Mutating a minibinder against a response regulator receiver domain

The binder covers a patch of helices, loops and a strand on a response regulator receiver domain-containing protein from Fulvimarina manganoxydans. This surface mixes nonpolar side chains with charged ones and exposed backbone.

The target sequence is: MSMSVVIVEDEALIALDLEGIVEDAGFTVAGIAIDMAEALSIVAAAKVDVAIVDLRLAKGCSGLETARHLRMHHGVATLFVSGSMSEDLVRQALSLAPVGFVEKPFTPTQIRQPLDAAHYLKRHIAL

The starting minibinder, 84 residues long, is: NKGFEALLNLIKQSYELGKKGTEEAIEYFLLIHDKAIEALQILIKKYPEELKEEVEENKKLIEEFKKFYEENKEKLKKIKEENQ

Modelled complex:
């Protein structure tokens, strides 16, 4: 019944804000990861339905590559967030058919609505 | 209904991106539209009385999305045929 979400975000205050929004929406947070290695460890240990992924992670870590791996190998749908997005990065991210793109700063509604869509799609249609 | 609103907003976001006209954004819209419309149809069949008014209230917007979908689906199909 409850959708499980992993948060891939290296800025701690933003990650905690997202965690609160996800929980307030009625969903479960499976964990918070700062990079791909941590995200992969979380999805290996528990079922995860959606990842909220920052397209630009610290120290050259690729949010896009993280999302690609989670989708291709674990069937995890993606909601992208980012403070700065080039047209080329957006173009590449769209190939993953994300459930949304959200620019920082965001409101809780901007996160909740795409998660609700993902929840309903997951119940009735493959993502 | 939360499901109806969420699915409609998903199509709307993809439509706004698709209107910018890049091939990737158009392909994204086409995929999202297919999945979200299929989900909406299932929802409407399950709860026809609950959703009847919501569908009518959003009929013009849904038709706008469908029109854009058909226009771009045919355009991409012709491009692929010409490239073969």
């Amino acid at each position: 019944m409850s959708m499980s979400v992993v948060i891939v975000e290296d800025e701690a205050l933003i990650a905690l804000d997202l965690e609160g929004i996800v929980e307030d929406a009625g969903f479960t947070v499976a964990g918070i990861a700062i990079d791909m290695a941590e995200a992969l460890s979380i999805v290996a240990a528990a079922k995860v339905d959606v990842a909220i992924v920052d397209l630009r992670l610290a120290k050259g870590c690729s949010g896009l590559e993280t999302a690609r791996h989670l989708r291709m190998h674990h069937g995890v749908a993606t909601l992208f967030v980012s403070g700065s997005m080039s047209e080329d990065l957006v173009r590449q991210a769209l190939s993953l058919a994300p459930v949304g793109f959200v620019e920082k700063p965001f409101t809780p509604t901007q996160i909740r609505q795409p998660l609700d869509a993902a929840h309903y799609l997951k119940r009735h249609i493959a993502l | 209904n939360k499901g109806f609103e969420a699915l409609l907003n998903l199509i709307k976001q993809s439509y706004e991106l698709g209107k910018k006209g890049t091939e990737e954004a158009i392909e994204y819209f086409l995929l999202i539209h297919d999945k979200a419309i299929e989900a909406l149809q299932i929802l409407i069949k399950k709860y026809p009385e609950e959703l009847k008014e919501e569908v009518e209230e959003n009929k013009k917007l849904i038709e706008e999305f469908k029109k854009f979908y058909e226009e771009n689906k045919e355009k991409l199909k012709k491009i692929k045929e010409e490239n073969q």

Every structure and outcome here reflects a computed view of the interface rather than a laboratory measurement. Each variant mutates the template, meaning the best binder so far.

Would the Ala25→Val variant be predicted to bind the target less well than the template? Yes, far less well. Ala25, in the binder's second helix, only grazes the target's Leu94, and with valine no reliable binding arrangement emerges. Valine branches right beside the backbone, which may crowd this spot or strain the helix.

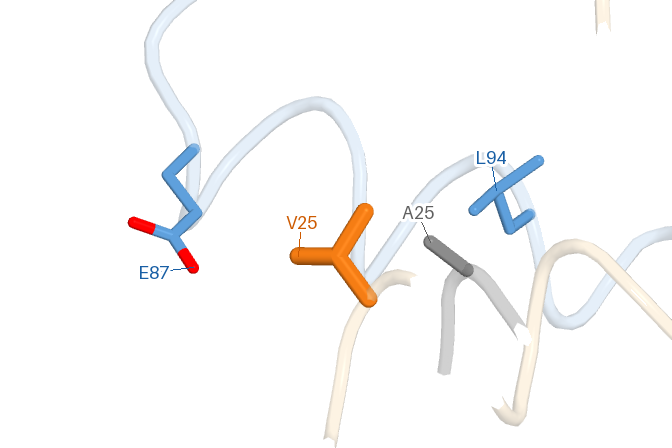
Ala25→Val is shown with the old side chain gray, the new one orange and the target's Glu87 and Leu94 blue. Here and below, any dashes link polar atoms that lie close in one sampled model; some don't hold up in repeat predictions, and the text doesn't count them.

How should Tyr28→Thr rank against the template in predicted binding? Far below it. From the second helix, Tyr28 rests against the target's Leu94, Ala97 and Pro98 and hydrogen-bonds to the Pro98 backbone. The variant cannot be placed with confidence, probably because threonine is too short to do either job.

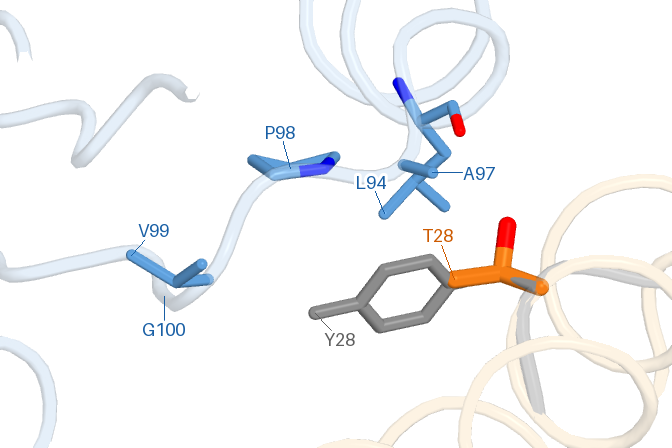
Tyr28→Thr is overlaid on the template's pose beside target residues Leu94, Ala97, Pro98, Val99 and Gly100.

Does Leu7→Trp help or harm modelled binding? It harms it greatly. Leu7, in the first helix, nestles against the target's Tyr120 and Leu121, whereas tryptophan leaves the complex uncertain. Its double ring is presumably too bulky for the space.

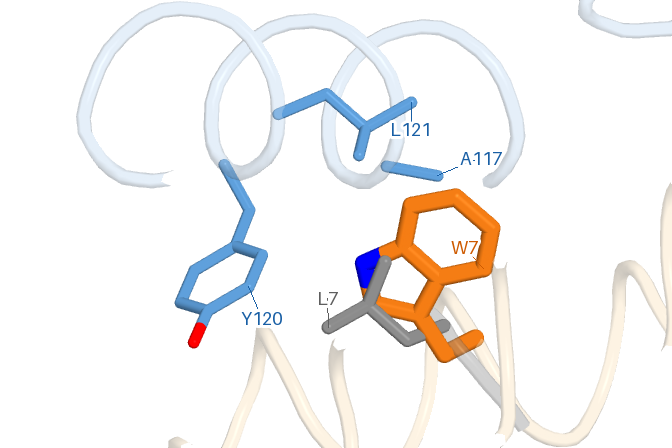
Leu7→Trp appears with target residues Ala117, Tyr120 and Leu121.

Is Lys35→Pro expected to bind less well than the template? No, about as well. The second helix loses a hydrogen bond to the backbone of the target's Ala126, and proline only brushes the target's Leu121 and Ile125. That bond seems dispensable, though the contacts do not explain why a helix-breaking residue is tolerated. Lysine stays.

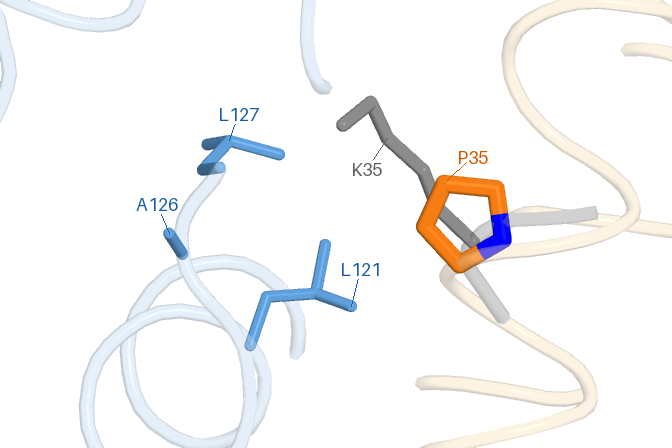
Lys35→Pro appears with target residues Leu121, Ala126 and Leu127.

Where does Glu38→Phe rank in predicted binding? Below the template. Both side chains reach from the second helix to the target's Ile125, so the ring finds no new partner, and the binder's Lys35 loses its backbone bond to the target's Ala126. Since the proline variant gives up that bond harmlessly, the contacts leave this decline largely unexplained.

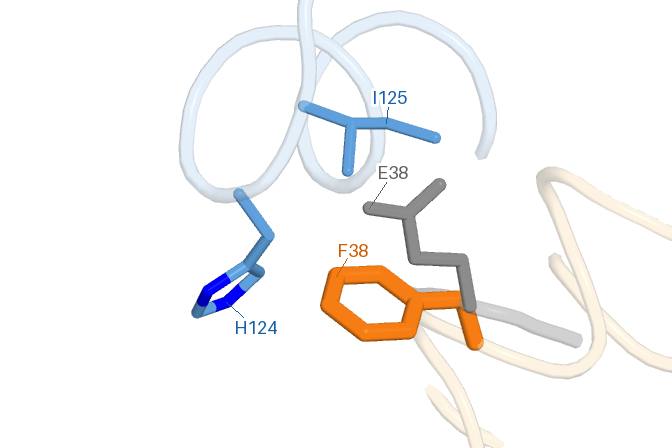
Glu38→Phe is drawn beside the target's His124 and Ile125.

Does Ala25→Met help or harm computed binding? Neither, really. Methionine makes fuller contact with the target's Leu94, while the binder's Leu43 loses its contact with the target's Tyr120. Because a long side chain is accepted here, valine's problem is more likely branching than size. The template keeps alanine.

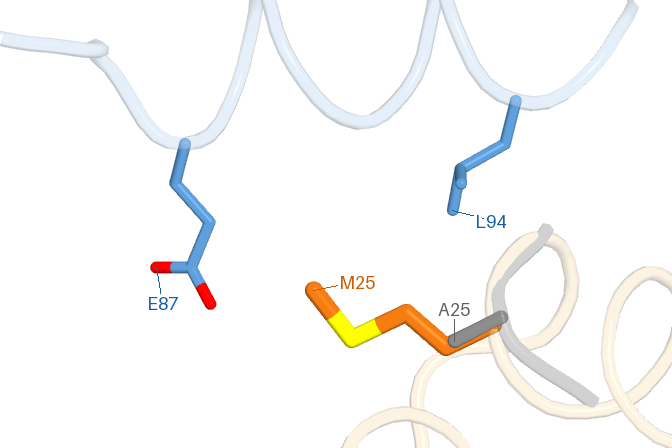
Ala25→Met is drawn beside the target's Glu87 and Leu94.

Would Ala6→Gln weaken predicted binding? Yes, severely. Ala6, in the first helix, lies against the target's Asp116 and Ala117, and glutamine yields no convincing complex. The binder and target helices probably approach too closely here to admit a longer side chain.

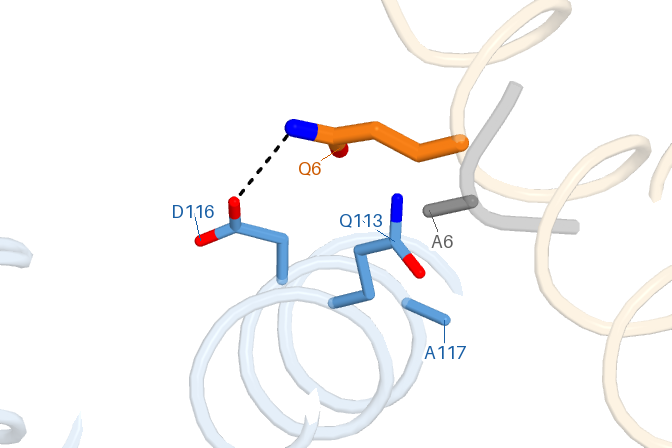
Ala6→Gln is shown with target residues Gln113, Asp116 and Ala117.

How should Glu24→Leu be ranked for modelled binding? Far below the template. Glu24, in the second helix, leans on the target's Arg91 and forms a salt bridge with it. Leucine cannot pair with that positive charge, and the binder's placement becomes uncertain, suggesting that the bridge anchors this end of the interface.

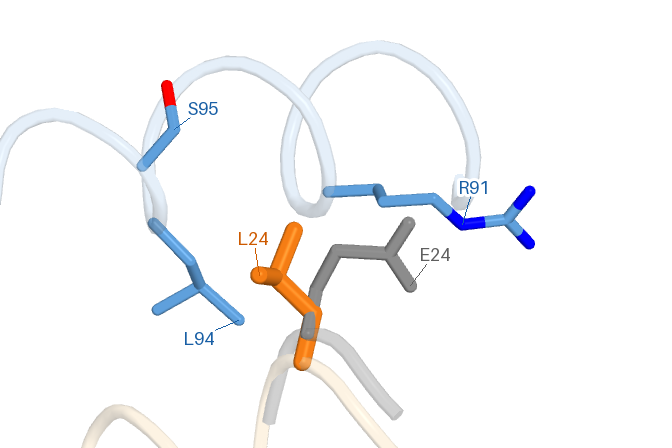
Glu24→Leu is shown with target residues Arg91, Leu94 and Ser95.

Is Leu7→Phe predicted to help or harm binding? To harm it badly. Leucine's fit against the target's Tyr120 and Leu121 gives way to a complex that cannot be modelled reliably. As with tryptophan, being nonpolar appears insufficient when a rigid ring has to fit.

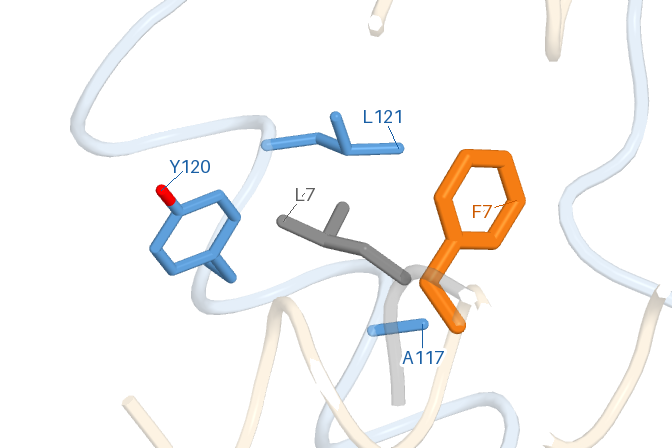
Leu7→Phe appears beside the target's Ala117, Tyr120 and Leu121.

Would Leu17→Phe be expected to bind less well than the template? No, better. Leu17, in the first helix, scarcely reaches the target's Leu94 and Phe101, while phenylalanine settles against both. The larger ring likely fills a nonpolar gap and shields it from water. This variant becomes the template.

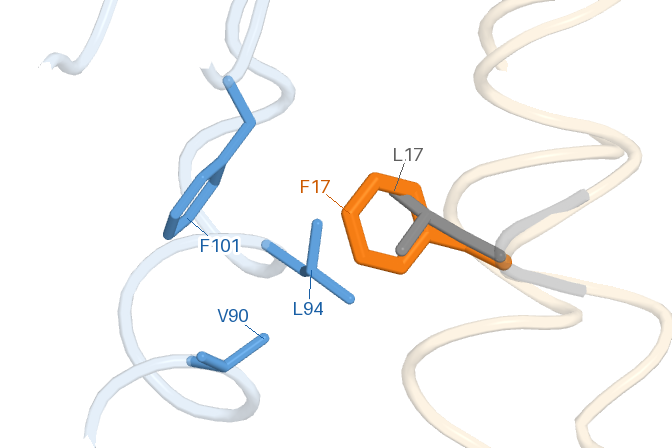
Leu17→Phe appears beside the target's Val90, Leu94 and Phe101.

Where does Leu31→Met stand in computed binding? Level with the template. Methionine turns the second helix's glancing touch on the target's Ala97 into closer packing, but an alanine perhaps offers too little surface for this to matter. Leucine is retained.

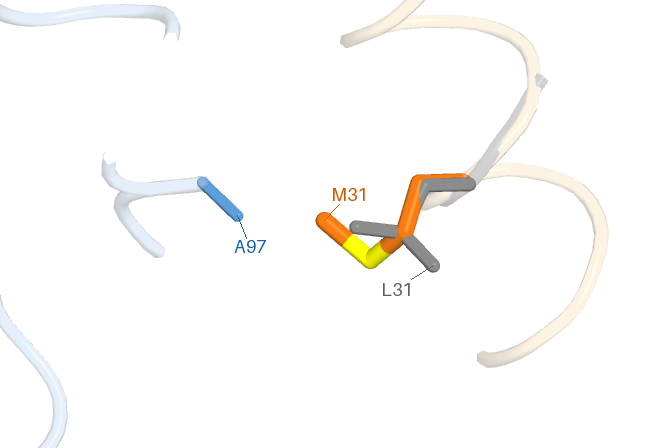
Leu31→Met is drawn with the target's Ala97.

Does Ile32→Phe help or harm predicted binding? Neither appreciably. Ile32, in the second helix, skims the target's Ala97 and Pro98, and phenylalanine presses on these as well as the target's Val99 and Leu121. However, the binder's Leu10 loses contact with Val99, so the ring may just trade one interaction for another. The mutation is not kept.

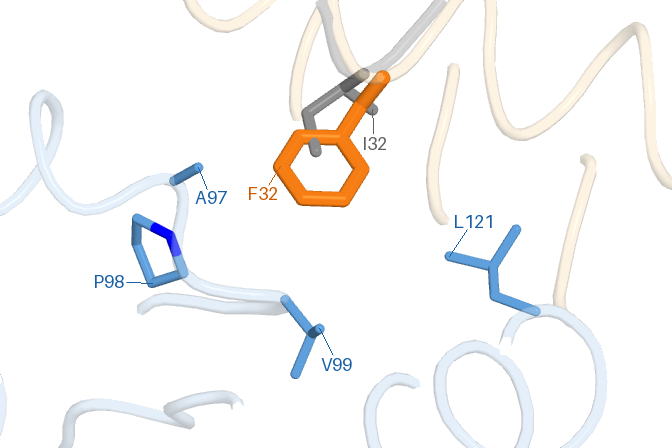
Ile32→Phe is drawn with the target's Ala97, Pro98, Val99 and Leu121.

Is Gly3→Glu modelled as binding less well than the template? No, it is predicted to bind better. Near the start of the first helix, glycine hardly meets the target's Tyr120, whereas glutamate lies against it. The binder's Ala39 also gains contact with that tyrosine, and its Leu43 gains a backbone hydrogen bond to it. Elsewhere, binder Phe17 reaches target Val90, while binder Ile42 parts from target His124. Glutamate forms no salt bridge, so the benefit plausibly comes from added surface and a steadier helix. The template now carries both Glu3 and Phe17.

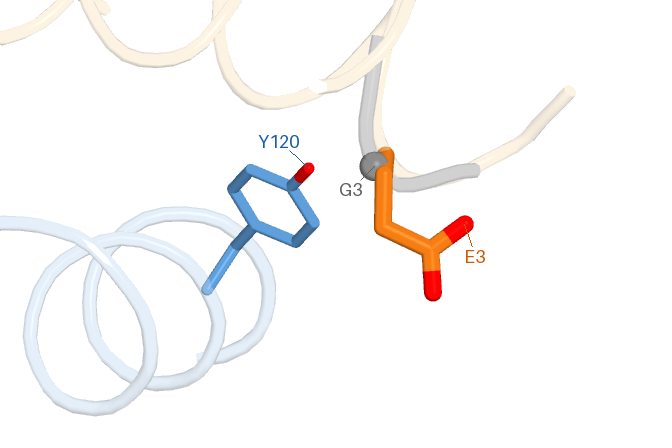
Gly3→Glu is shown beside the target's Tyr120.

How should Gln41→Lys rank in predicted binding? About even with the template, which stays. Neither residue at this second-helix position touches the target consistently. The binder's Lys35 shifts its hydrogen bond from the backbone of the target's Ala126 to that of Leu127, apparently an even exchange.

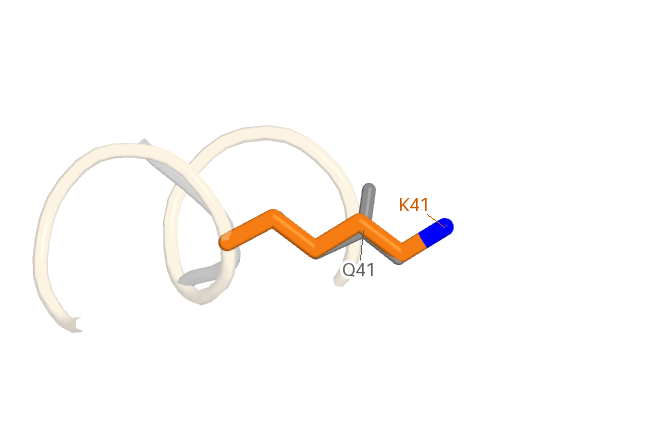
Gln41→Lys is shown with no target residue near enough to draw.

Does Leu7→Val help or harm expected binding? It harms it sharply. In this template leucine fits against the target's Ala117, Tyr120 and Leu121. Valine only brushes the first two, and the binder's Leu43 loses its backbone bond to Tyr120. With smaller and larger replacements both faring poorly, the site seems to require leucine's particular reach and shape.

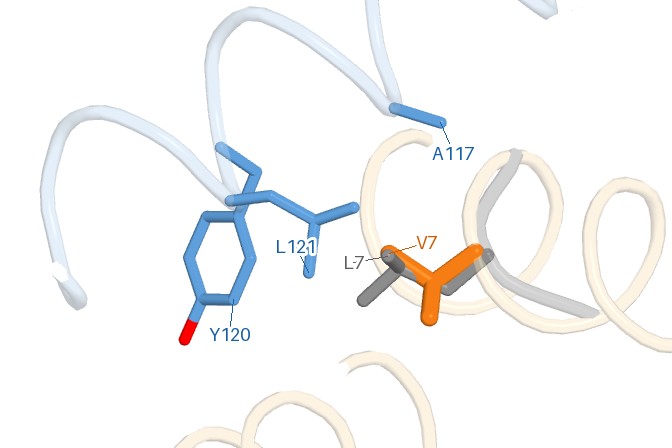
Leu7→Val is shown with target residues Ala117, Tyr120 and Leu121.

Would Tyr47→Asn lower predicted binding? No, it stays about the same. This binder loop position has no lasting contact with the target before or after, which probably explains why the ring can be spared. The template is unchanged.

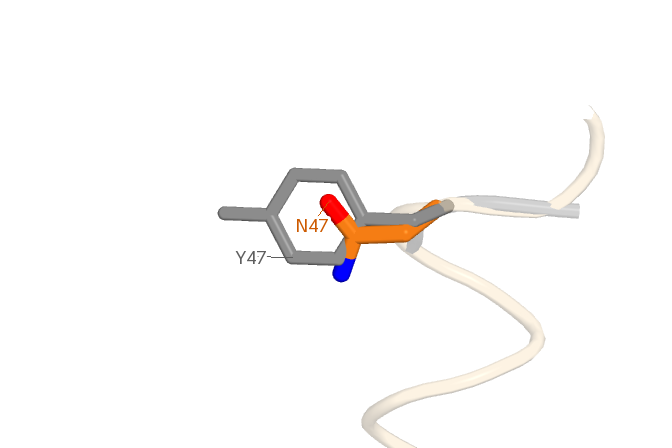
Tyr47→Asn appears with no target residue in drawing range.

Where should Ile62→Phe be placed for modelled binding? Level with the template. In the third helix, neither side chain steadily engages the target, so the added nonpolar surface presumably has nothing to offer the interface. Isoleucine remains.

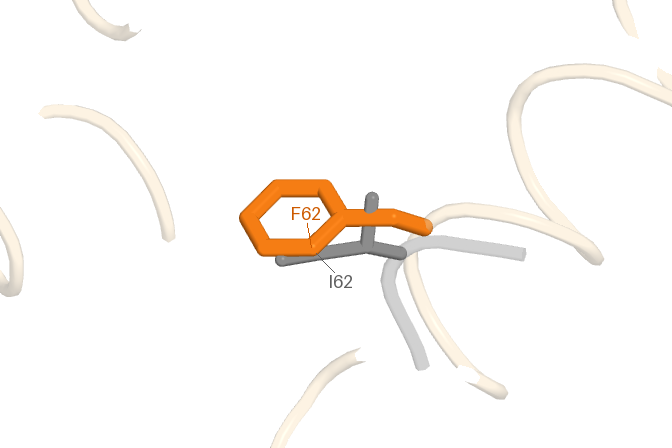
Ile62→Phe appears without any nearby target residue.

Is Ala6→Val computed to help or harm binding? To harm it greatly. Alanine sits against the target's Gln113, Asp116 and Ala117, and valine exchanges Gln113 for Tyr120. The binder's Glu3 gains a salt bridge to target Arg123 and a hydrogen bond to target His124, while its Leu10 trades target Val99 for Leu121. Binder Leu7 loses target Ala117, and binder Gln13 loses its hydrogen bond to the backbone of target Phe101. Taken with the glutamine result, this suggests that extra bulk unseats the first helix, at a cost the new polar contacts cannot repay.

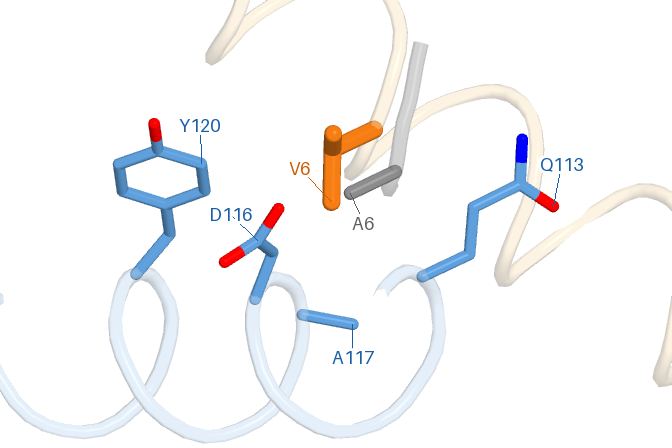
Ala6→Val is drawn with target residues Gln113, Asp116, Ala117 and Tyr120.

The best design is Gly3→Glu + Leu17→Phe, which has a confidently modelled interface and is predicted to bind far better than the start. Its sequence is: NKEFEALLNLIKQSYEFGKKGTEEAIEYFLLIHDKAIEALQILIKKYPEELKEEVEENKKLIEEFKKFYEENKEKLKKIKEENQ

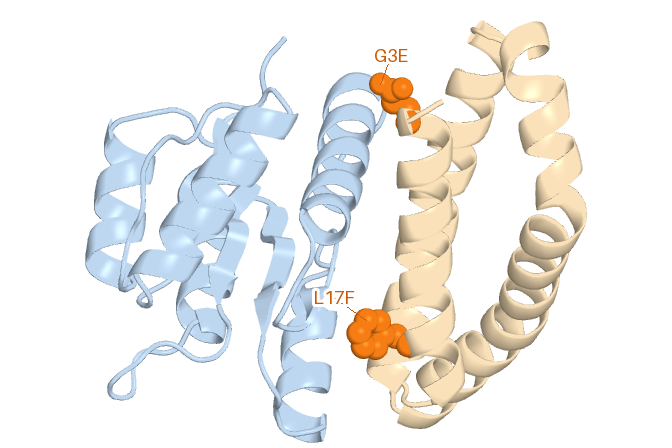
The whole final complex shows the target in pale blue, the binder in pale orange and the side chains from Gly3→Glu + Leu17→Phe as orange spheres.

For this target, the predictions favor two binder helices whose side chains match the room available. On the first, they favor a small alanine at position 6, leucine at 7 and an aromatic ring at 17 against the target's Val90, Leu94 and Phe101. Glutamate is preferred to glycine at 3, where it joins the binder's Leu7, Ala39 and Leu43 around the target's Tyr120. The binder's Asn9, Leu10 and Gln13 also line the interface, though no variant tests them directly.

On the second helix, the predictions favor a negative charge at 24 facing the target's Arg91, and a tyrosine at 28 that both packs and hydrogen-bonds at the target's Pro98. They argue against enlarging Ala6, resizing Leu7, shortening Tyr28, making Glu24 nonpolar, or placing valine at 25 or phenylalanine at 38. Extra packing at binder positions 25, 31 and 32 brings no predicted gain, and neither do the mutations tried away from the interface.